# Mutating a minibinder against dihydroneopterin aldolase

The target was dihydroneopterin aldolase from *Caballeronia fortuita*.

Target sequence: MDIVYIEGLTGETVVGIDKSELHDPQTVRMSLAIGVATLRACATDRIEDTINYAAVREAIHVLLASHGVQLLEALAERIAQMVIADFGAQWVRVVLAKPAKFDDVDAVGVVIERRRRGANRDLGWIGRGYVVG

Starting binder sequence: DKLSKELKRLLRQLKNDLKKIIEQPDTLINNEDPERFLGRIGNAAKYLAKKIPELAKLYEIYKKFKEEGRFDNKKEVAKEILKELEKFLEKQ

The predicted pose of the binder on its target:
């Protein structure tokens, strides 16, 4: 499995359950690790053969502007499922954090990992068309 | 085409969200209270104003209502923003 990653992406979003958070967007910081079976772009040097991280970045900003969830956990879930559904990821790790409201805590956050359902079954077909090379 | 697929998606989502507020301004929308839902409209308008200068007025309308404390009339806020959004969409 090959991994494309985006480190330290920031954006503004409305998140949290406190009344003080309803109308004031907060800066969130995230990092993504995006797993695919094989990055064909390593051989072909074509953008079509990789995860287009510029497109992922834009899709994340759109999601930050349009989601309807309150918790960082649910937001991370939405990001993970979007990357799987829209970018063909087999696996994704989302690290998502926001500034803490406490003087002695810099940030609070969540780390989740998700896999595309059925991805492991594809790895079980060694005799069904693999080219030995 | 001068708009990315993702910006077109956001514009469509924003249009639909504004219509929901206009139709049912005081009911829960996607399990979210209308005031929070309107706050997300404001954030979407802010992002769009950054990416598409012709849409700067969307965020200006939102800010005006916020500063004047007129969010109790959520239907009116949404109607004014939607009117400007539709003017832009008709030109595309």
């Amino acid at each position: 499995m090959d991994i494309v990653y985006i480190e330290g992406l920031t954006g503004e979003t409305v998140v949290g359950i406190d009344k003080s958070e309803l109308h004031d967007p907060q800066t969130v910081r995230m990092s993504l690790a995006i797993g695919v079976a094989t990055l064909r772009a390593c051989a072909t040097d074509r953008i079509e053969d990789t995860i287009n991280y510029a497109a992922v970045r834009e899709a994340i900003h759109v999601l930050l502007a349009s989601h309807g969830v309150q918790l960082l956990e649910a937001l991370a879930e939405r990001i993970a499922q979007m990357v799987i559904a829209d970018f063909g990821a087999q696996w994704v790790r989302v690290v998502l954090a926001k500034p803490a409201k406490f003087d002695d805590v810099d940030a609070v956050g969540v780390v989740i990992e998700r896999r595309r359902r059925g991805a492991n079954r594809d790895l079980g077909w060694i005799g069904r068309g693999y080219v030995v090379g | 085409d001068k708009l990315s697929k993702e910006l077109k998606r956001l514009l469509r989502q924003l249009k639909n969200d504004l219509k929901k507020i206009i139709e049912q301004p005081d009911t829960l929308i996607n399990n979210e209270d209308p005031e929070r839902f309107l706050g997300r409209i404001g954030n979407a308008a802010k992002y769009l104003a950054k990416k598409i200068p012709e849409l700067a007025k969307l965020y200006e309308i939102y800010k005006k209502f916020k500063e004047e404390g007129r969010f109790d009339n959520k239907k009116e806020v949404a109607k004014e923003i939607l009117k400007e959004l539709e003017k832009f969409l008709e030109k595309q």

Every structure and outcome here was predicted by computer, with no laboratory measurement.

## Design 1: S4T+A44I+K46S

S4T+A44I+K46S roughly matched its parent, the starting binder, in predicted binding. Binder Thr4 kept serine's hydrogen bond to target Glu58, and Ile44 reached target Ser66, but Ser46 gave up lysine's salt bridge to target Glu12. Gains and losses may have cancelled, and the mutations were not kept.

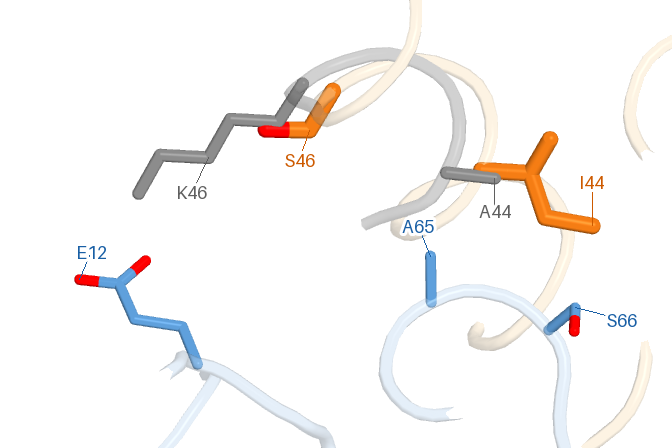
A44I and K46S near target Glu12, Ala65 and Ser66, with old side chains gray, new ones orange and target residues blue. The close-ups each come from a single predicted structure, whose polar contacts are dashed; the text goes by what most predictions agree on, which may be fewer bonds.

## Design 2: R9E+R40G+A44L

According to the model, R9E+R40G+A44L probably impaired recognition. In the parent, Arg9 paired with target Asp86, while Arg40 hydrogen-bonded to the backbone of target His67. Neither replacement offered that chemistry, but the discarded variant could not be placed reliably, leaving the cause uncertain.

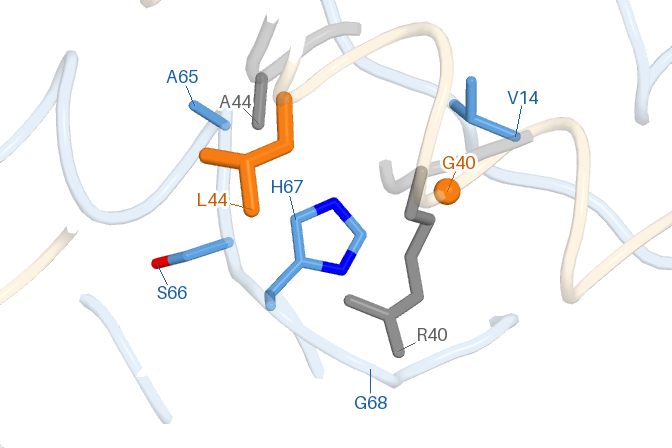
R40G and A44L beside target Ala65, Ser66, His67 and Gly68.

## Design 3: S4L+N30K+R36K

The predicted effect of S4L+N30K+R36K was neutral, so the parent stayed. Binder Lys36 lost arginine's hydrogen bond to the backbone of target Gly16, and neither Leu4 nor Lys30 held a steady contact. New interactions, including a hydrogen bond from binder Asn43 to target Thr13, may have compensated.

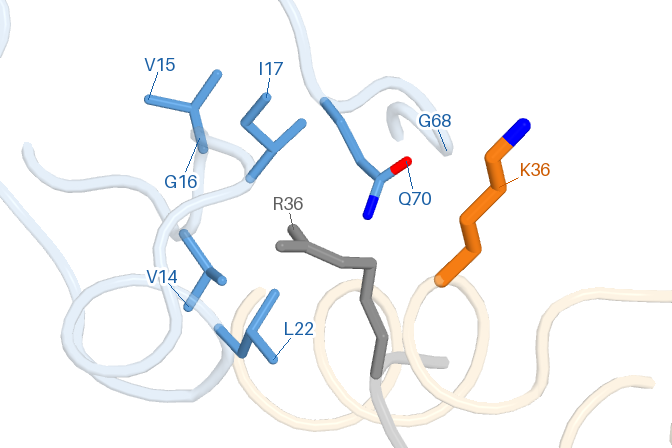
R36K among target Gly16, Leu22, Gly68 and Gln70.

## Design 4: L7Y+R40K+A44V

L7Y+R40K+A44V underperformed the parent in the prediction and was dropped. Binder Leu7 and Ala44 had only grazed the target, whereas Arg40 had engaged target His67 and Gly68. Lysine preserves charge without arginine's spread of hydrogen-bond donors, a possible explanation, though no dependable arrangement of the complex emerged.

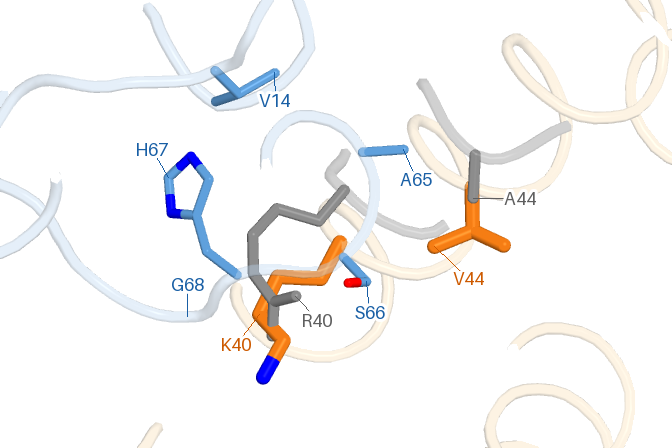
R40K and A44V near target Val14, Ala65, His67 and Gly68.

## Design 5: R36E

The model suggested that R36E weakened recognition, and the parent stood. Arg36, on the binder's second helix, had bonded to the backbone of target Gly16 and rested against Leu22 and Gln70. The variant's placement was uncertain, but glutamate's inability to donate a hydrogen bond to a backbone carbonyl plausibly contributed.

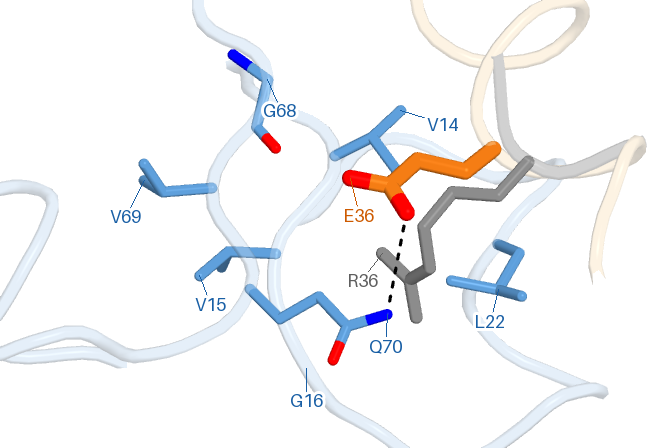
R36E with target Gly16, Leu22 and Gln70.

## Design 6: N30Y+N43Y+A44G

The computed effect of N30Y+N43Y+A44G was detrimental, and the set was discarded. Binder Asn30 had made no lasting contact, while Asn43 had touched target Val14. Tyrosine might have crowded that spot, or glycine loosened the helix; without a trustworthy complex, neither idea could be checked.

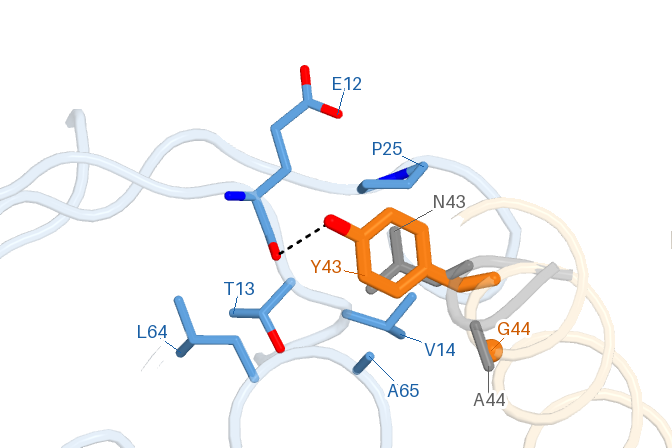
N43Y and A44G near target Thr13, Val14, Pro25 and Ala65.

## Design 7: R9Y+A44S+F71P

R9Y+A44S+F71P was predicted to perform like the parent and did not replace it. Binder Tyr9 exchanged a salt bridge with target Asp86 for packing against Val62. Binder Ser44 bonded to the backbone of target Ala65, while Pro71 lost phenylalanine's contact with target His23. Neither lost interaction appeared essential.

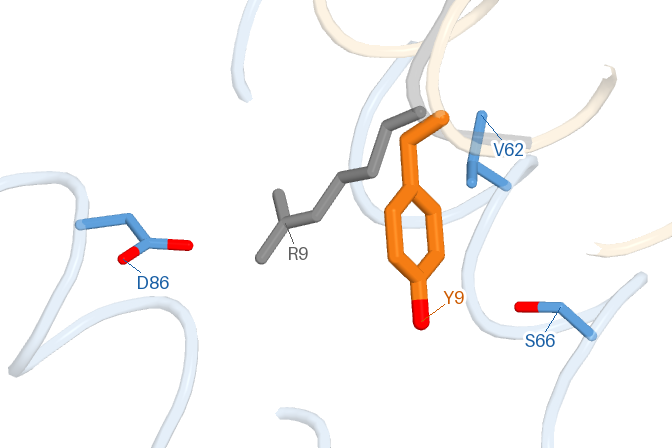
R9Y with target Val62, Ser66 and Asp86.

## Design 8: L10V+R36F+G39N

In the model, L10V+R36F+G39N probably impaired recognition severely, and it was set aside. It shortened binder Leu10, which had leaned on target Val62, removed Arg36's hydrogen-bond donors, and enlarged Gly39 near target Leu22 and His23. No reliable binding geometry remained to distinguish these possible costs.

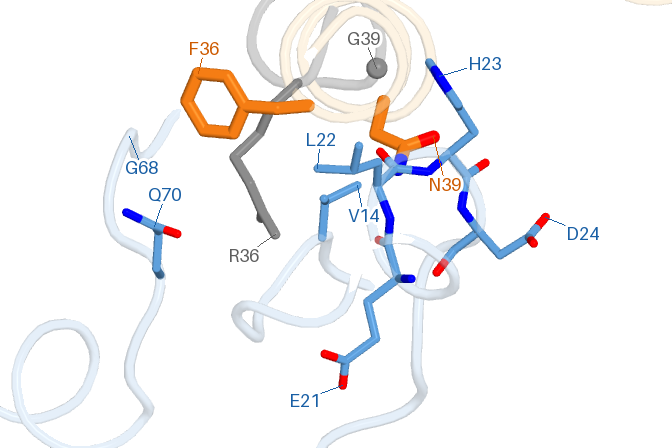
R36F and G39N, with the variant laid onto the parent's pose, near target Val14, Leu22, His23 and Gln70.

## Design 9: N43V

The effect of N43V on predicted binding was strongly favorable, making this the new parent. Where binder Asn43 had touched target Val14, valine nestled against target Thr13, Pro25 and Ala65. A compact hydrophobic side chain probably suited their methyl groups and ring carbons better than an amide, which is costly to bury without hydrogen-bond partners.

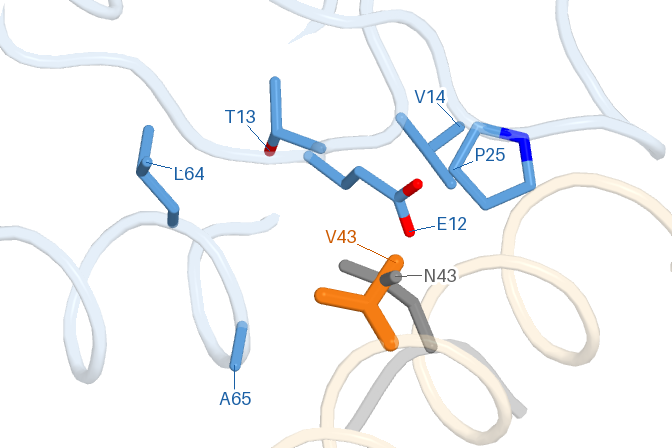
N43V among target Thr13, Val14, Pro25 and Ala65.

## Design 10: L7I

L7I came out about level with the new parent in modelled binding and was not retained. Leucine and isoleucine at this position on the binder's first helix both merely brushed target Glu58 and Val62, so the change in branching probably mattered little.

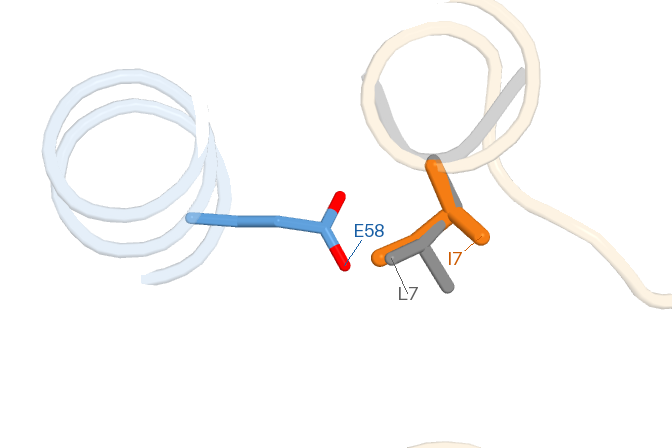
L7I beside target Glu58.

## Design 11: R40N

By the model's account, R40N probably harmed recognition, so arginine stayed. Binder Arg40 had lain against target Ser66 in this parent. Asn40 bonded to the backbone of target His67, but binder Leu10 and Arg36 lost contact with target Ala65 and Val14, respectively. The local gain apparently did not cover losses elsewhere.

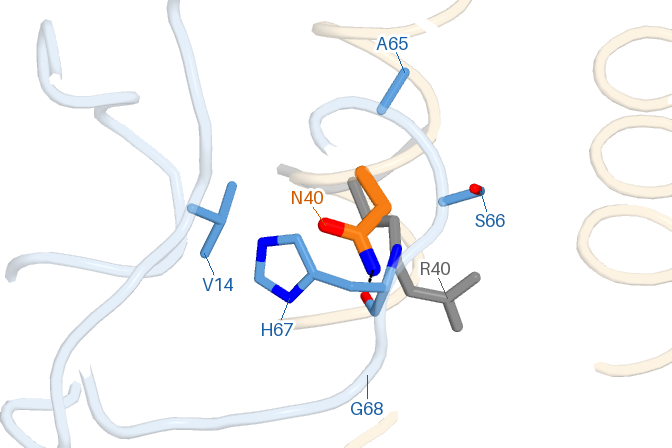
R40N near target Val14, Ala65, Ser66 and His67.

## Design 12: R36K+Y47M+K51E

The predicted effect of R36K+Y47M+K51E was strongly detrimental, leaving the parent unchanged. Binder Lys36 bonded to the target backbone at Gly68 instead of Gly16, and Met47 kept contact with target His61. Binder Glu51 sat near target Glu58, suggesting repulsion. Since R36K had appeared in a neutral set, it could not simply take the blame.

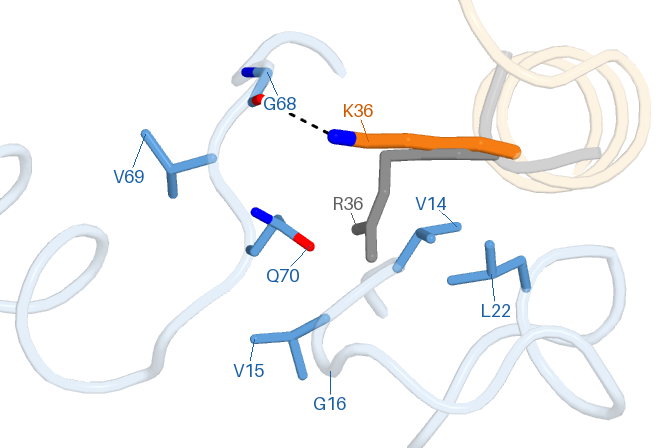
R36K with target Val14, Gly16, Leu22 and Gly68.

## Design 13: Q13V

Q13V approximately equalled the parent in predicted binding and was not adopted. Binder Val13 sat against target Ser66, which glutamine had only skimmed. Hydrophobic contact with a small polar residue may have offered little reward.

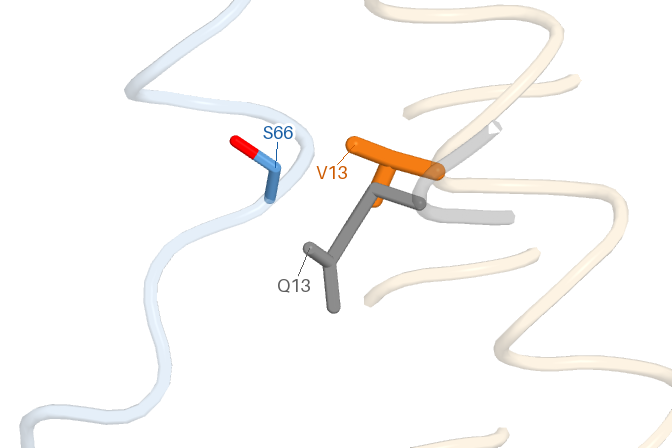
Q13V beside target Ser66.

## Design 14: D1M+L7I+G39A

The model indicated that D1M+L7I+G39A probably enhanced recognition, and all three mutations were carried forward. Binder Met1 made no stable contact, Ile7 met target Glu58, and Ala39 pressed against target His23. Binder Asp33 also gained a hydrogen bond to that histidine, and Arg36 to the backbone of target Leu22. With L7I neutral alone, helix-favoring alanine was a plausible contributor, though never tested separately.

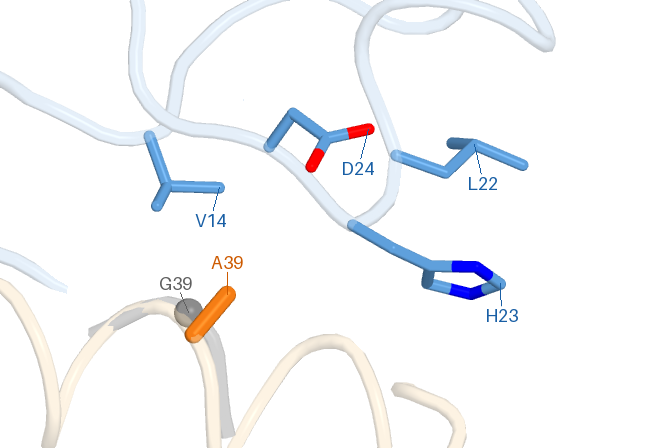
G39A near target Val14, Leu22, His23 and Asp24.

## Design 15: R40N

On this parent, the computed effect of R40N was strongly detrimental, and it was rejected. Binder Arg40 had been hydrogen-bonding to the target backbone at Val14, His67 and Val69; the shorter asparagine scarcely reached the surface. Binder Asp33 also lost hold of target His23. The penalty exceeded that in design 11, probably because arginine now supported a richer network.

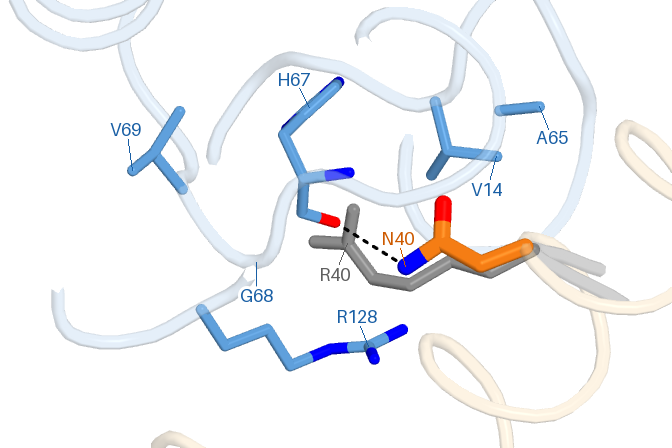
R40N with target Val14, His67, Gly68 and Val69.

## Design 16: S4A+R36E+A44M

S4A+R36E+A44M fell far below the parent in predicted binding and was dropped. Binder Glu36 found a salt bridge with target Lys19 but lost arginine's bonds to the backbone of target Gly16, Glu21 and Leu22. Binder Ala4 lost the hydrogen bond to target Glu58, while Met44 added packing against target Ala65 and Ser66. The result was consistent with R36E's earlier cost alone.

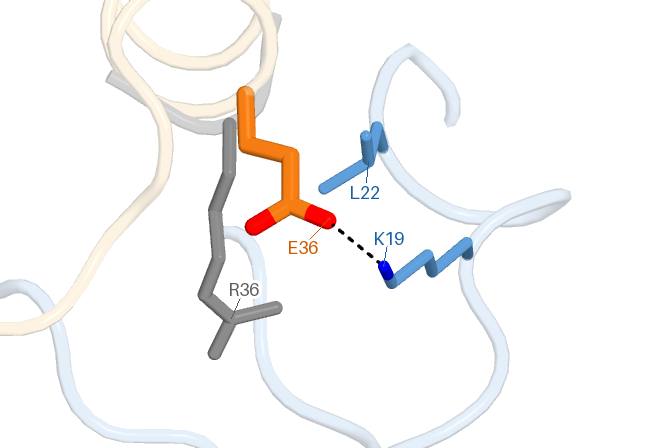
R36E, with the old binder laid onto the new pose, near target Lys19 and Leu22.

## Design 17: E6P+R9E+I21L

The modelled effect of E6P+R9E+I21L was favorable, and this became the parent. Binder Pro6 kept contact with target Val62 but not Ala59; Glu9 and Leu21 had no persistent target partners. Elsewhere, binder Glu32 gained a hydrogen bond to target Gln70, and Lys51 no longer sat near the like-charged target Arg57. The benefit may have been indirect, since the mutated residues' contacts did not explain it.

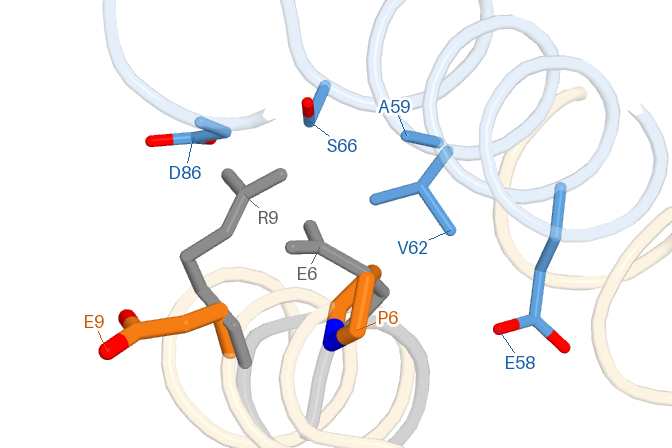
E6P and R9E near target Ala59, Val62 and Asp86.

## Design 18: R40A+A44M+Y47L

R40A+A44M+Y47L trailed the parent in the prediction and was not kept. Binder Ala40 lost arginine's network with the target backbone, although Arg36 picked up bonds to target Val14 and Val69. Binder Met44 lay against target Ala65 and Ser66, and Leu47 against target His61 and Val62. These contacts may have cushioned the loss.

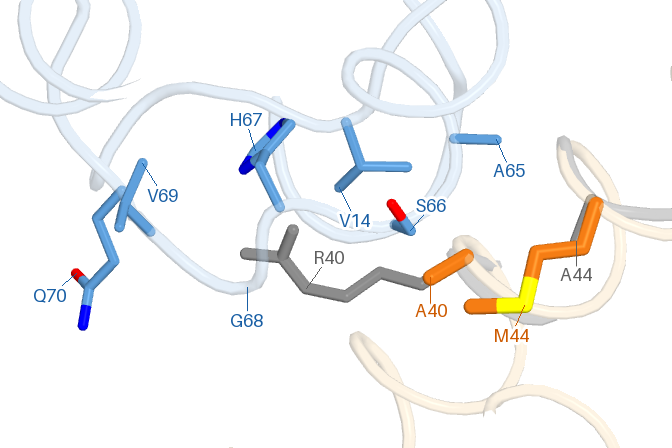
R40A and A44M with target Val14, Ala65, Ser66, His67 and Val69.

## Design 19: Q13F+E32K+Y47H

According to the model, Q13F+E32K+Y47H probably damaged recognition greatly, so the parent remained. Binder Phe13 still touched target Ser66 but lost the hydrogen bond to its backbone, and Lys32 lost the bond to target Gln70. Binder His47 stayed against target His61, while Asp33 parted from target His23. The combined polar losses offered a likely explanation, with no single mutation isolated.

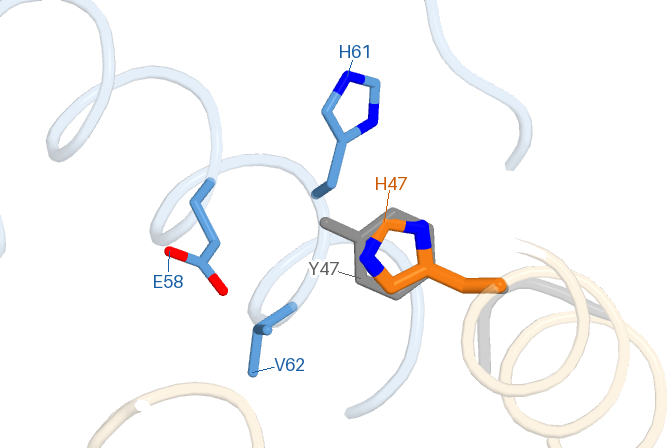
Y47H beside target Glu58, His61 and Val62.

## The final design: D1M+E6P+L7I+R9E+I21L+G39A+N43V

Design 17 was the best overall, adding its mutations to those from designs 9 and 14. It was predicted to bind far better than the starting binder.

Final sequence: MKLSKPIKELLRQLKNDLKKLIEQPDTLINNEDPERFLARIGVAAKYLAKKIPELAKLYEIYKKFKEEGRFDNKKEVAKEILKELEKFLEKQ

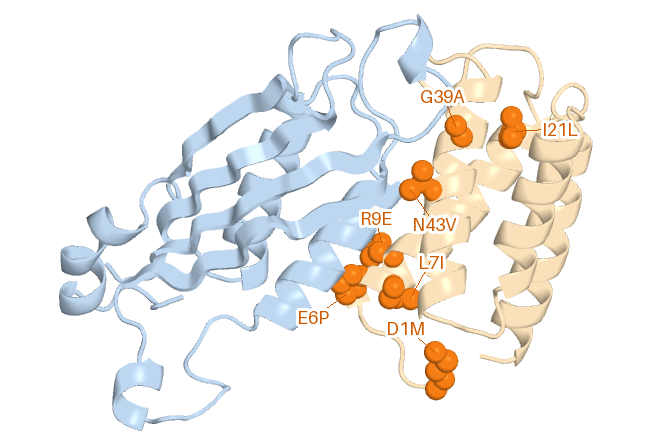
The whole final complex, with the target pale blue, the binder pale orange and side chains that differ from the start as orange spheres.

## What this target wants from a binder

The predictions favored an interface centered on the binder's second helix. Arginines at positions 36 and 40 supplied reach and hydrogen-bond donors for the target's loop backbone, around Gly16, Glu21 and Leu22 for the former and Val14, His67 and Val69 for the latter. Position 43 favored compact, hydrophobic valine against target Thr13, Pro25 and Ala65, the only gain traced to a single mutation.

Evidence for the supporting positions came from combined mutations. It favored a small alanine at binder position 39, with Gln13, Glu32 and Asp33 as hydrogen-bond partners for target Ser66, Gln70 and His23, respectively. Binder Leu10 and Tyr47 provided packing along the target helix bearing His61, Val62 and Ala65.

The predictions argued against shortening binder Arg40 or making position 36 acidic and, less certainly, against bulk at 39 or 43 and negative charge at 51. Extra hydrophobic contact at binder positions 13 or 44 brought no evident benefit, and larger side chains at 44 never rescued a design that had lost either key arginine.